A binder for this site on MobA, a mobilization protein from Pasteurellaceae, faced a mixed chemical problem: it had to cover hydrophobic side chains on helices and loops while accommodating the acidic residues and polar backbone groups among them. All structures and binding effects described here were inferred by computation, not observed.

The target sequence was: MIVKFFKKHGKGKASSCKACVDYLLNKPDDTAQILQGDPRLSQSIADSLDFNNTYTAGCLSFEESDLPEIQKREIMARFEKAMFAGLEPEQYNIAWVQHTDKGRLELNFVIPNVEMTSGKTPTTLLRQGRPPTC

The starting binder, a nanobody numbered sequentially along its chain, was: DVQLVESGGGLVQAGGSLGLSCAASGTIFKYALMGWYRQAPGKQREMVATSINDKTIEYADSAKGRFTISRDNAKNTVYLQMNSLKPEDTAVYYCNYYAYRGGYETVDYWGQGTQVTVSS

Each round modified the running best binder, and replacements were carried forward only where stated.

With p.Ile52Gly in CDR2, the target was predicted to be engaged far worse than by the running best, then the starting design. Ile52 had packed against target Ser44 and Ile45, and the variant could not be placed reliably. Glycine presumably left this helical surface uncovered and made the loop more flexible.

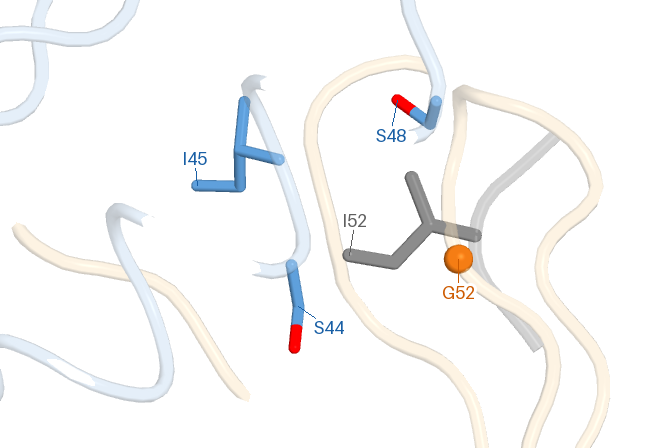
The p.Ile52Gly variant is laid onto the earlier pose near target Ser44, Ile45 and Ser48, with the old side chain gray, the new one orange and target residues blue. Dashes in these pictures mark polar contacts in a single prediction; some don't hold up in repeat predictions, and the text doesn't count them.

The interaction made by the CDR3 variant p.Asp108Asn gained predicted strength, and it became the running best. Neither side chain made steady target contact. Elsewhere, binder Thr56 lost its contacts with target Ser44, and binder Asp54 approached the like-charged target Asp50. These changes did not explain the gain, although shedding negative charge may have suited a site bearing several acids.

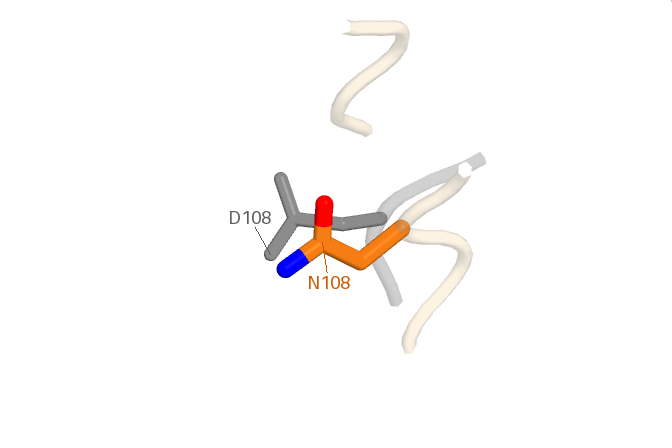
Close-up of p.Asp108Asn, with no target residue near enough to be drawn.

With p.Ile57Met in CDR2, predicted binding weakened sharply. Ile57 had only grazed target Ser44, yet no dependable pose emerged with methionine. So slight a contact could not account for this; the β-branched isoleucine may have supported the binder's local structure.

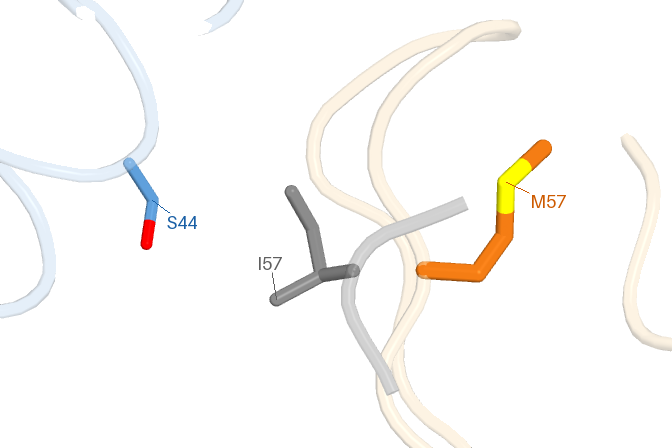
Close-up of p.Ile57Met beside target Ser44.

For p.Ile52Ala, the direction of predicted binding was steeply downward. Alanine merely brushed target Leu41 and Ser44, where isoleucine had packed on Ser44 and Ile45. Binder Asn53 moved its hydrogen bonding from target Ser48 to Ser44, and binder Tyr31 traded target Gly119 for Ile45. Together with the glycine result, this suggested that position 52 needed hydrophobic bulk.

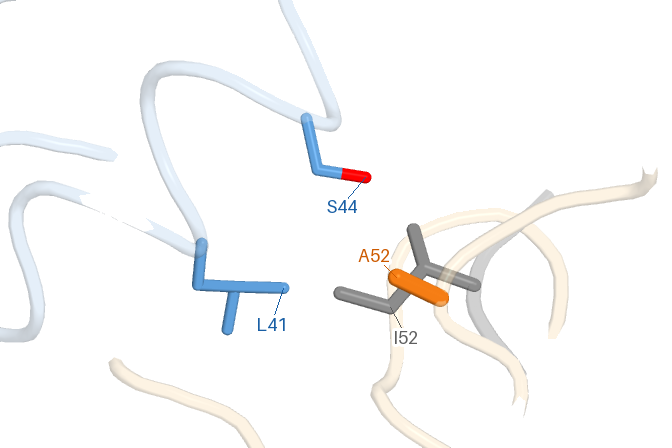
Close-up of p.Ile52Ala with target Leu41 and Ser44, the old binder laid onto the new pose.

When p.Ile28Lys in CDR1 was introduced with p.Tyr98Arg, p.Gly103Arg and p.Val107Phe in CDR3, binding was expected to weaken greatly. Lys28 gave up packing on target Glu90 and Met116, and Arg98 lost the tyrosine's hydrogen bond to target Asp38 and its packing on Asp38 and Leu41. Position 107 remained out of contact. Arg103 formed a salt bridge with target Glu80 and hydrogen bonds with Gln36 and Gly37, apparently too little to compensate, although no replacement was isolated.

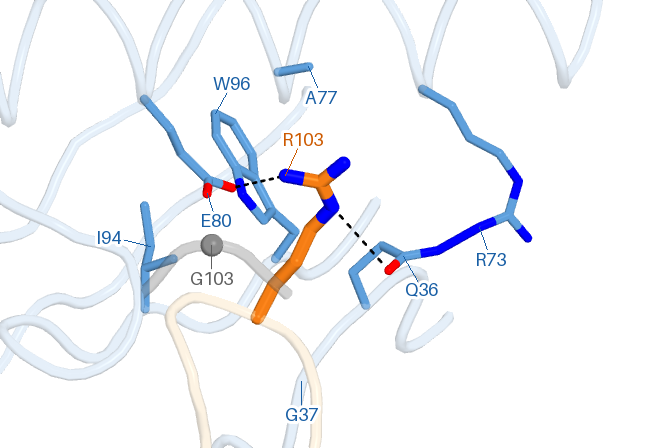
Close-up of p.Gly103Arg among target Gln36, Gly37, Ala77 and Glu80, the old binder laid onto the new pose.

With p.Ile28Glu, p.Tyr31Leu, p.Ile52Arg and p.Tyr100Leu, spanning all three CDRs, the modelled hold on the target loosened greatly. No trustworthy complex was obtained. Charges had replaced the hydrophobic contacts of Ile28 and Ile52, and leucine had replaced both Tyr31, which lay on target Leu49, Val114, Met116 and Gly119, and Tyr100, which lay on target Gly37. Any of these could have contributed.

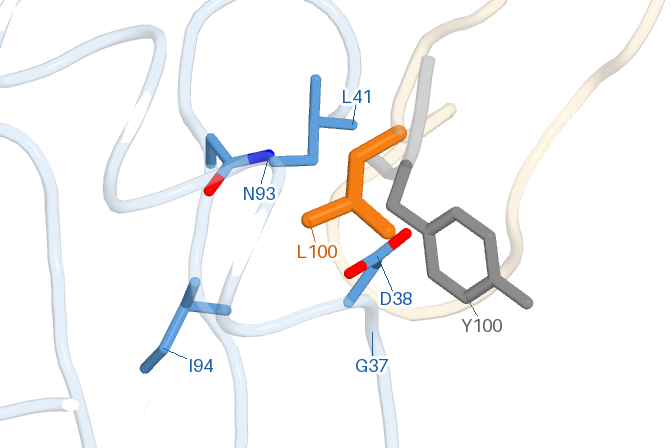
The variant carrying p.Tyr100Leu is laid onto the earlier pose near target Gly37, Asp38, Leu41 and Asn93.

With p.Tyr31Phe in CDR1, the target was predicted to be engaged about as well as by the running best. Phenylalanine preserved the packing on target Leu49, Val114, Met116 and Gly119, and binder Asn53 added a hydrogen bond to target Ser48. The hydroxyl therefore seemed dispensable on this largely nonpolar patch. Tyr31 was retained.

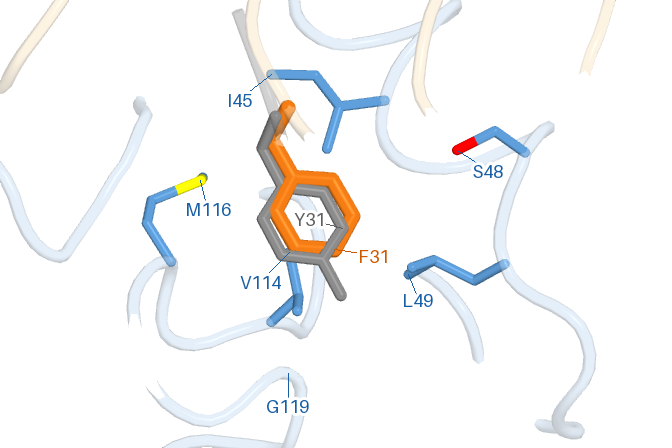
Close-up of p.Tyr31Phe with target Leu49, Val114, Met116 and Gly119.

The interaction made by the CDR3 variant p.Gly102Tyr gained computed strength, making it the running best. Glycine's backbone hydrogen bonds with target Pro89 and Tyr92 gave way to ring packing on Pro89 and Glu90, and the pose shifted. Binder Tyr100 gained packing on target Leu41 and a hydrogen bond to the Asp38 backbone, while binder Tyr31 reached target Ile45. Binder Ile28 lost its packing, and binder Asn53 its bond to the target Ser48 backbone. The benefit may have come as much from this reseating as from the ring.

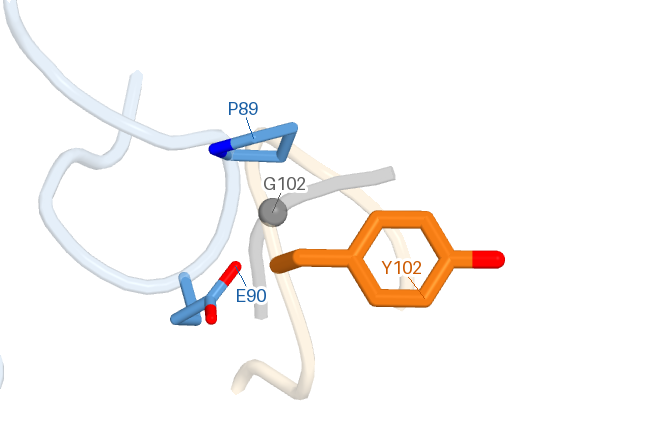
Close-up of p.Gly102Tyr with target Pro89 and Glu90, the old binder laid onto the new pose.

With p.Tyr31Val, p.Gly103Ala, p.Tyr104Phe and p.Thr106Ala, predicted binding fell a long way. The variant had no credible placement. Valine offered the hydrophobic patch less surface, and Phe104 lacked the hydroxyl available for bonding to target Gln36. Ala103 may have disturbed glycine's backbone bonds to target Pro89 and Asn93, whereas Thr106 had hardly met target Leu41. These effects could not be separated.

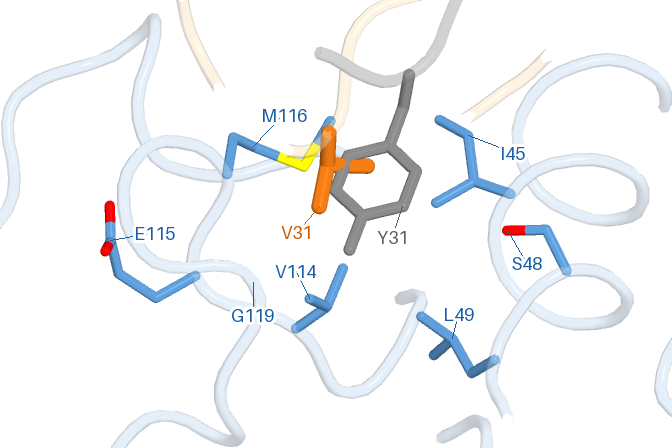
Close-up of p.Tyr31Val near target Ile45, Leu49, Val114 and Met116.

For p.Tyr31Phe, p.Ala99Lys, p.Tyr100Met and p.Gly103Arg together, predicted binding moved downward. Phe31 kept its packing, and Lys99, like alanine, only skimmed target Leu41. Tyr100 had packed on target Gly37, Leu41, Ile45 and Asn93 and hydrogen-bonded to Ser42, Asn93 and the Asp38 backbone; methionine kept only the Leu41 contact. Arg103 lost glycine's backbone bonds. The losses at 100 and 103 were plausible causes, though neither was isolated.

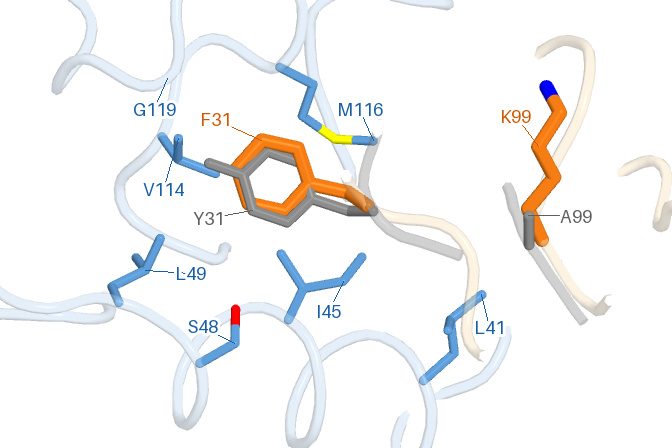
Close-up of p.Tyr31Phe and p.Ala99Lys with target Leu41, Ile45, Leu49 and Met116.

When p.Tyr31Ile, p.Ile57Thr, p.Gly103Ala and p.Thr106Ile were introduced, binding was expected to weaken severely. The pose was left uncertain. Ile57 had by then packed on target Ser44, and threonine made that position polar, while Thr106 had been peripheral. The ring at 31 and the glycine at 103 were again removed together, so their roles remained confounded.

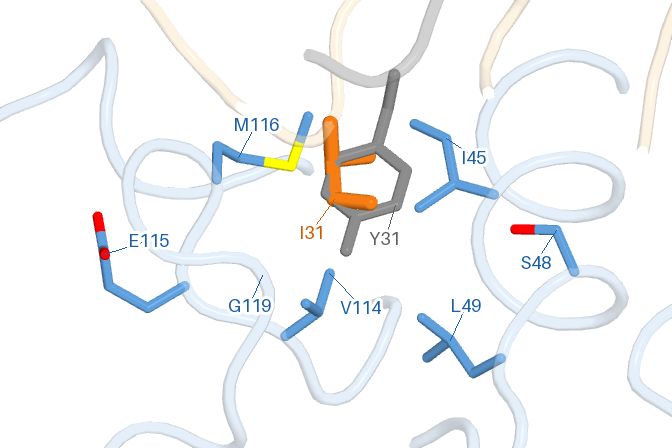
Close-up of p.Tyr31Ile near target Ile45, Leu49, Val114 and Met116.

With p.Tyr31Glu, p.Arg101Gly, p.Tyr102Phe and p.Tyr104Glu, the predicted hold loosened drastically. No reliable arrangement was found. Carboxylates replaced the rings on the hydrophobic patch and target Gln36, and an arginine lightly touching target Glu90 was removed. Phe102 retained a ring for target Pro89. The added negative charge probably suited this site poorly, but no single cause was established.

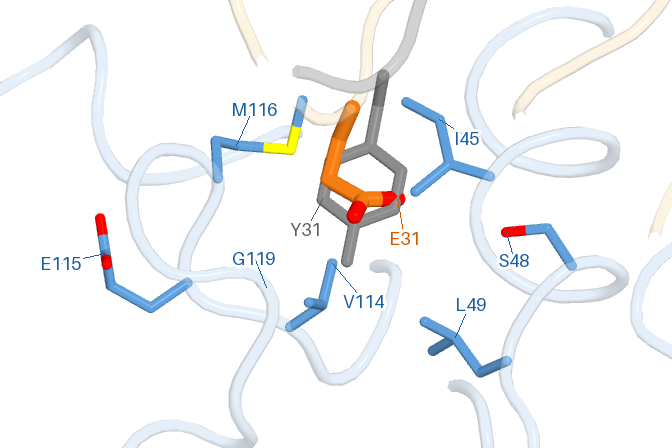
Close-up of p.Tyr31Glu near target Leu49, Val114, Glu115 and Met116.

With p.Lys30Leu in CDR1, the target was predicted to be engaged about as well as before. Both side chains packed on target Ser118, suggesting that this contact did not depend on charge. Lys30 was retained.

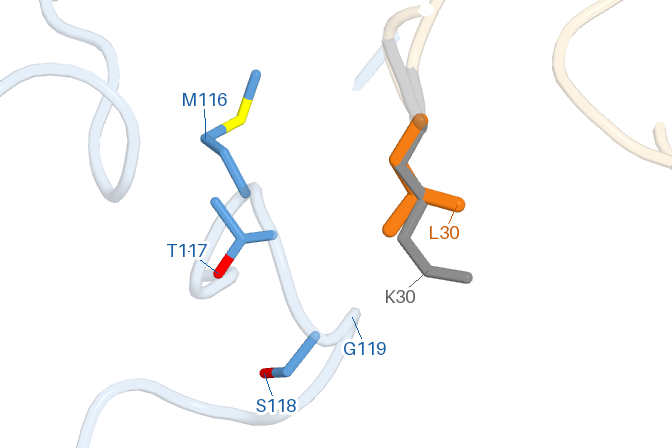
Close-up of p.Lys30Leu beside target Met116, Thr117, Ser118 and Gly119.

The interaction made by the CDR3 variant p.Gly103Pro lost much of its predicted strength. Glycine's backbone bonds to target Pro89 and Asn93 disappeared, and proline made no lasting contact. Binder Tyr100 also lost its contacts with target Asp38, Leu41 and Ser42. Proline restricts the backbone and lacks an amide hydrogen, which this version of the loop apparently could not accommodate.

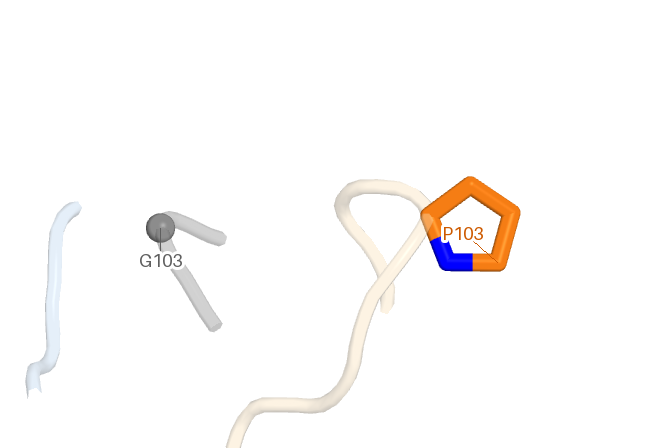
Close-up of p.Gly103Pro, the old binder laid onto the new pose, with no target residue near enough to be drawn.

With p.Phe29Ser, p.Ala99Gly, p.Tyr102Gly and p.Gly103Pro, predicted binding improved, and the set became the running best. Position 29 stayed out of contact, position 99 still grazed target Leu41, and the restored Gly102 touched the target only lightly. Pro103 now packed on target Pro89 and Tyr92 and made backbone hydrogen bonds with Asn93 and Ile94, while binder Tyr104 gained one with target Gly37. Because proline alone had been unfavorable, its effect depended on the accompanying changes; the nearby glycines may have let the loop seat it.

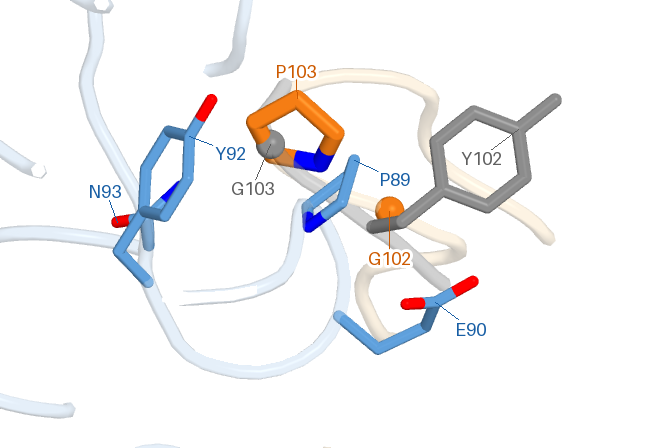
Close-up of p.Gly103Pro and p.Tyr102Gly with target Pro89, Glu90, Tyr92 and Asn93.

For p.Lys30Thr, p.Tyr98Trp, p.Pro103Asn and p.Tyr104Asn, the predicted direction was downward. Thr30 lost a marginal contact. Trp98 packed on target Asp38, Arg40 and Leu41 but lacked tyrosine's hydrogen bond to Asp38. Asn103 and Asn104 preserved the earlier contacts and added hydrogen bonds to target Glu80 and Gln36, respectively, while binder Tyr31 lost target Leu49. The lost contacts or greater loop flexibility may have outweighed the new bonds.

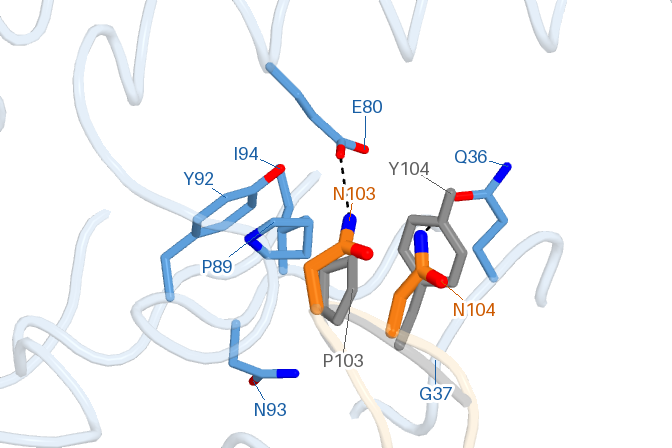
Close-up of p.Pro103Asn and p.Tyr104Asn with target Gln36, Gly37, Glu80, Pro89 and Tyr92.

The best design overall carried p.Phe29Ser, p.Ala99Gly, p.Gly103Pro and p.Asp108Asn, with position 102 returned to glycine. It had a confidently modelled interface and was predicted to bind far better than the start.

Its sequence was: DVQLVESGGGLVQAGGSLGLSCAASGTISKYALMGWYRQAPGKQREMVATSINDKTIEYADSAKGRFTISRDNAKNTVYLQMNSLKPEDTAVYYCNYYGYRGPYETVNYWGQGTQVTVSS

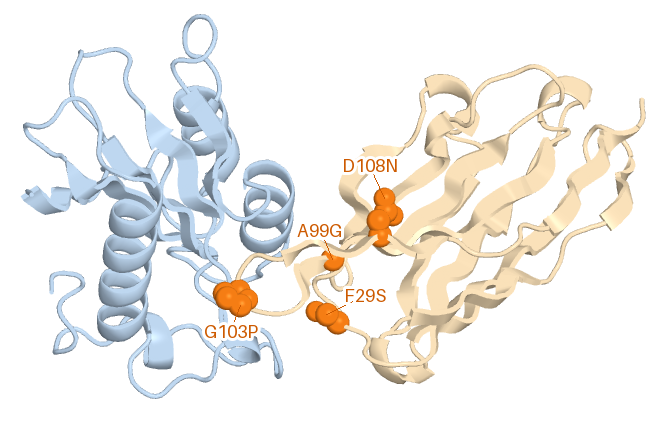
The whole final complex, with the target pale blue, the binder pale orange and side chains differing from the start shown as orange spheres.

The predictions favored an aromatic ring at binder position 31, over target Ile45, Leu49, Val114 and Met116, and hydrophobic bulk at 52, against target Ser44 and Ile45. They also favored keeping Ile57. Nearby, binder Asn53 bonded to the target Ser48 backbone, and binder Lys55 paired with target Asp50. In CDR3, the preferred designs kept tyrosines at 98 and 100, combining packing on target Leu41 with hydrogen bonds, and at 104, against target Gln36. Proline at 103 suited target Pro89 and Tyr92 only in the set that included Gly99 and Gly102, and asparagine was preferred to aspartate at 108. The predictions argued against shrinking residue 52 or introducing Pro103 alone. Less conclusively, since these changes came in groups, they disfavored losing the ring at 31, placing charges on hydrophobic contacts, and exchanging the interface tyrosines of CDR3, even where new polar contacts formed.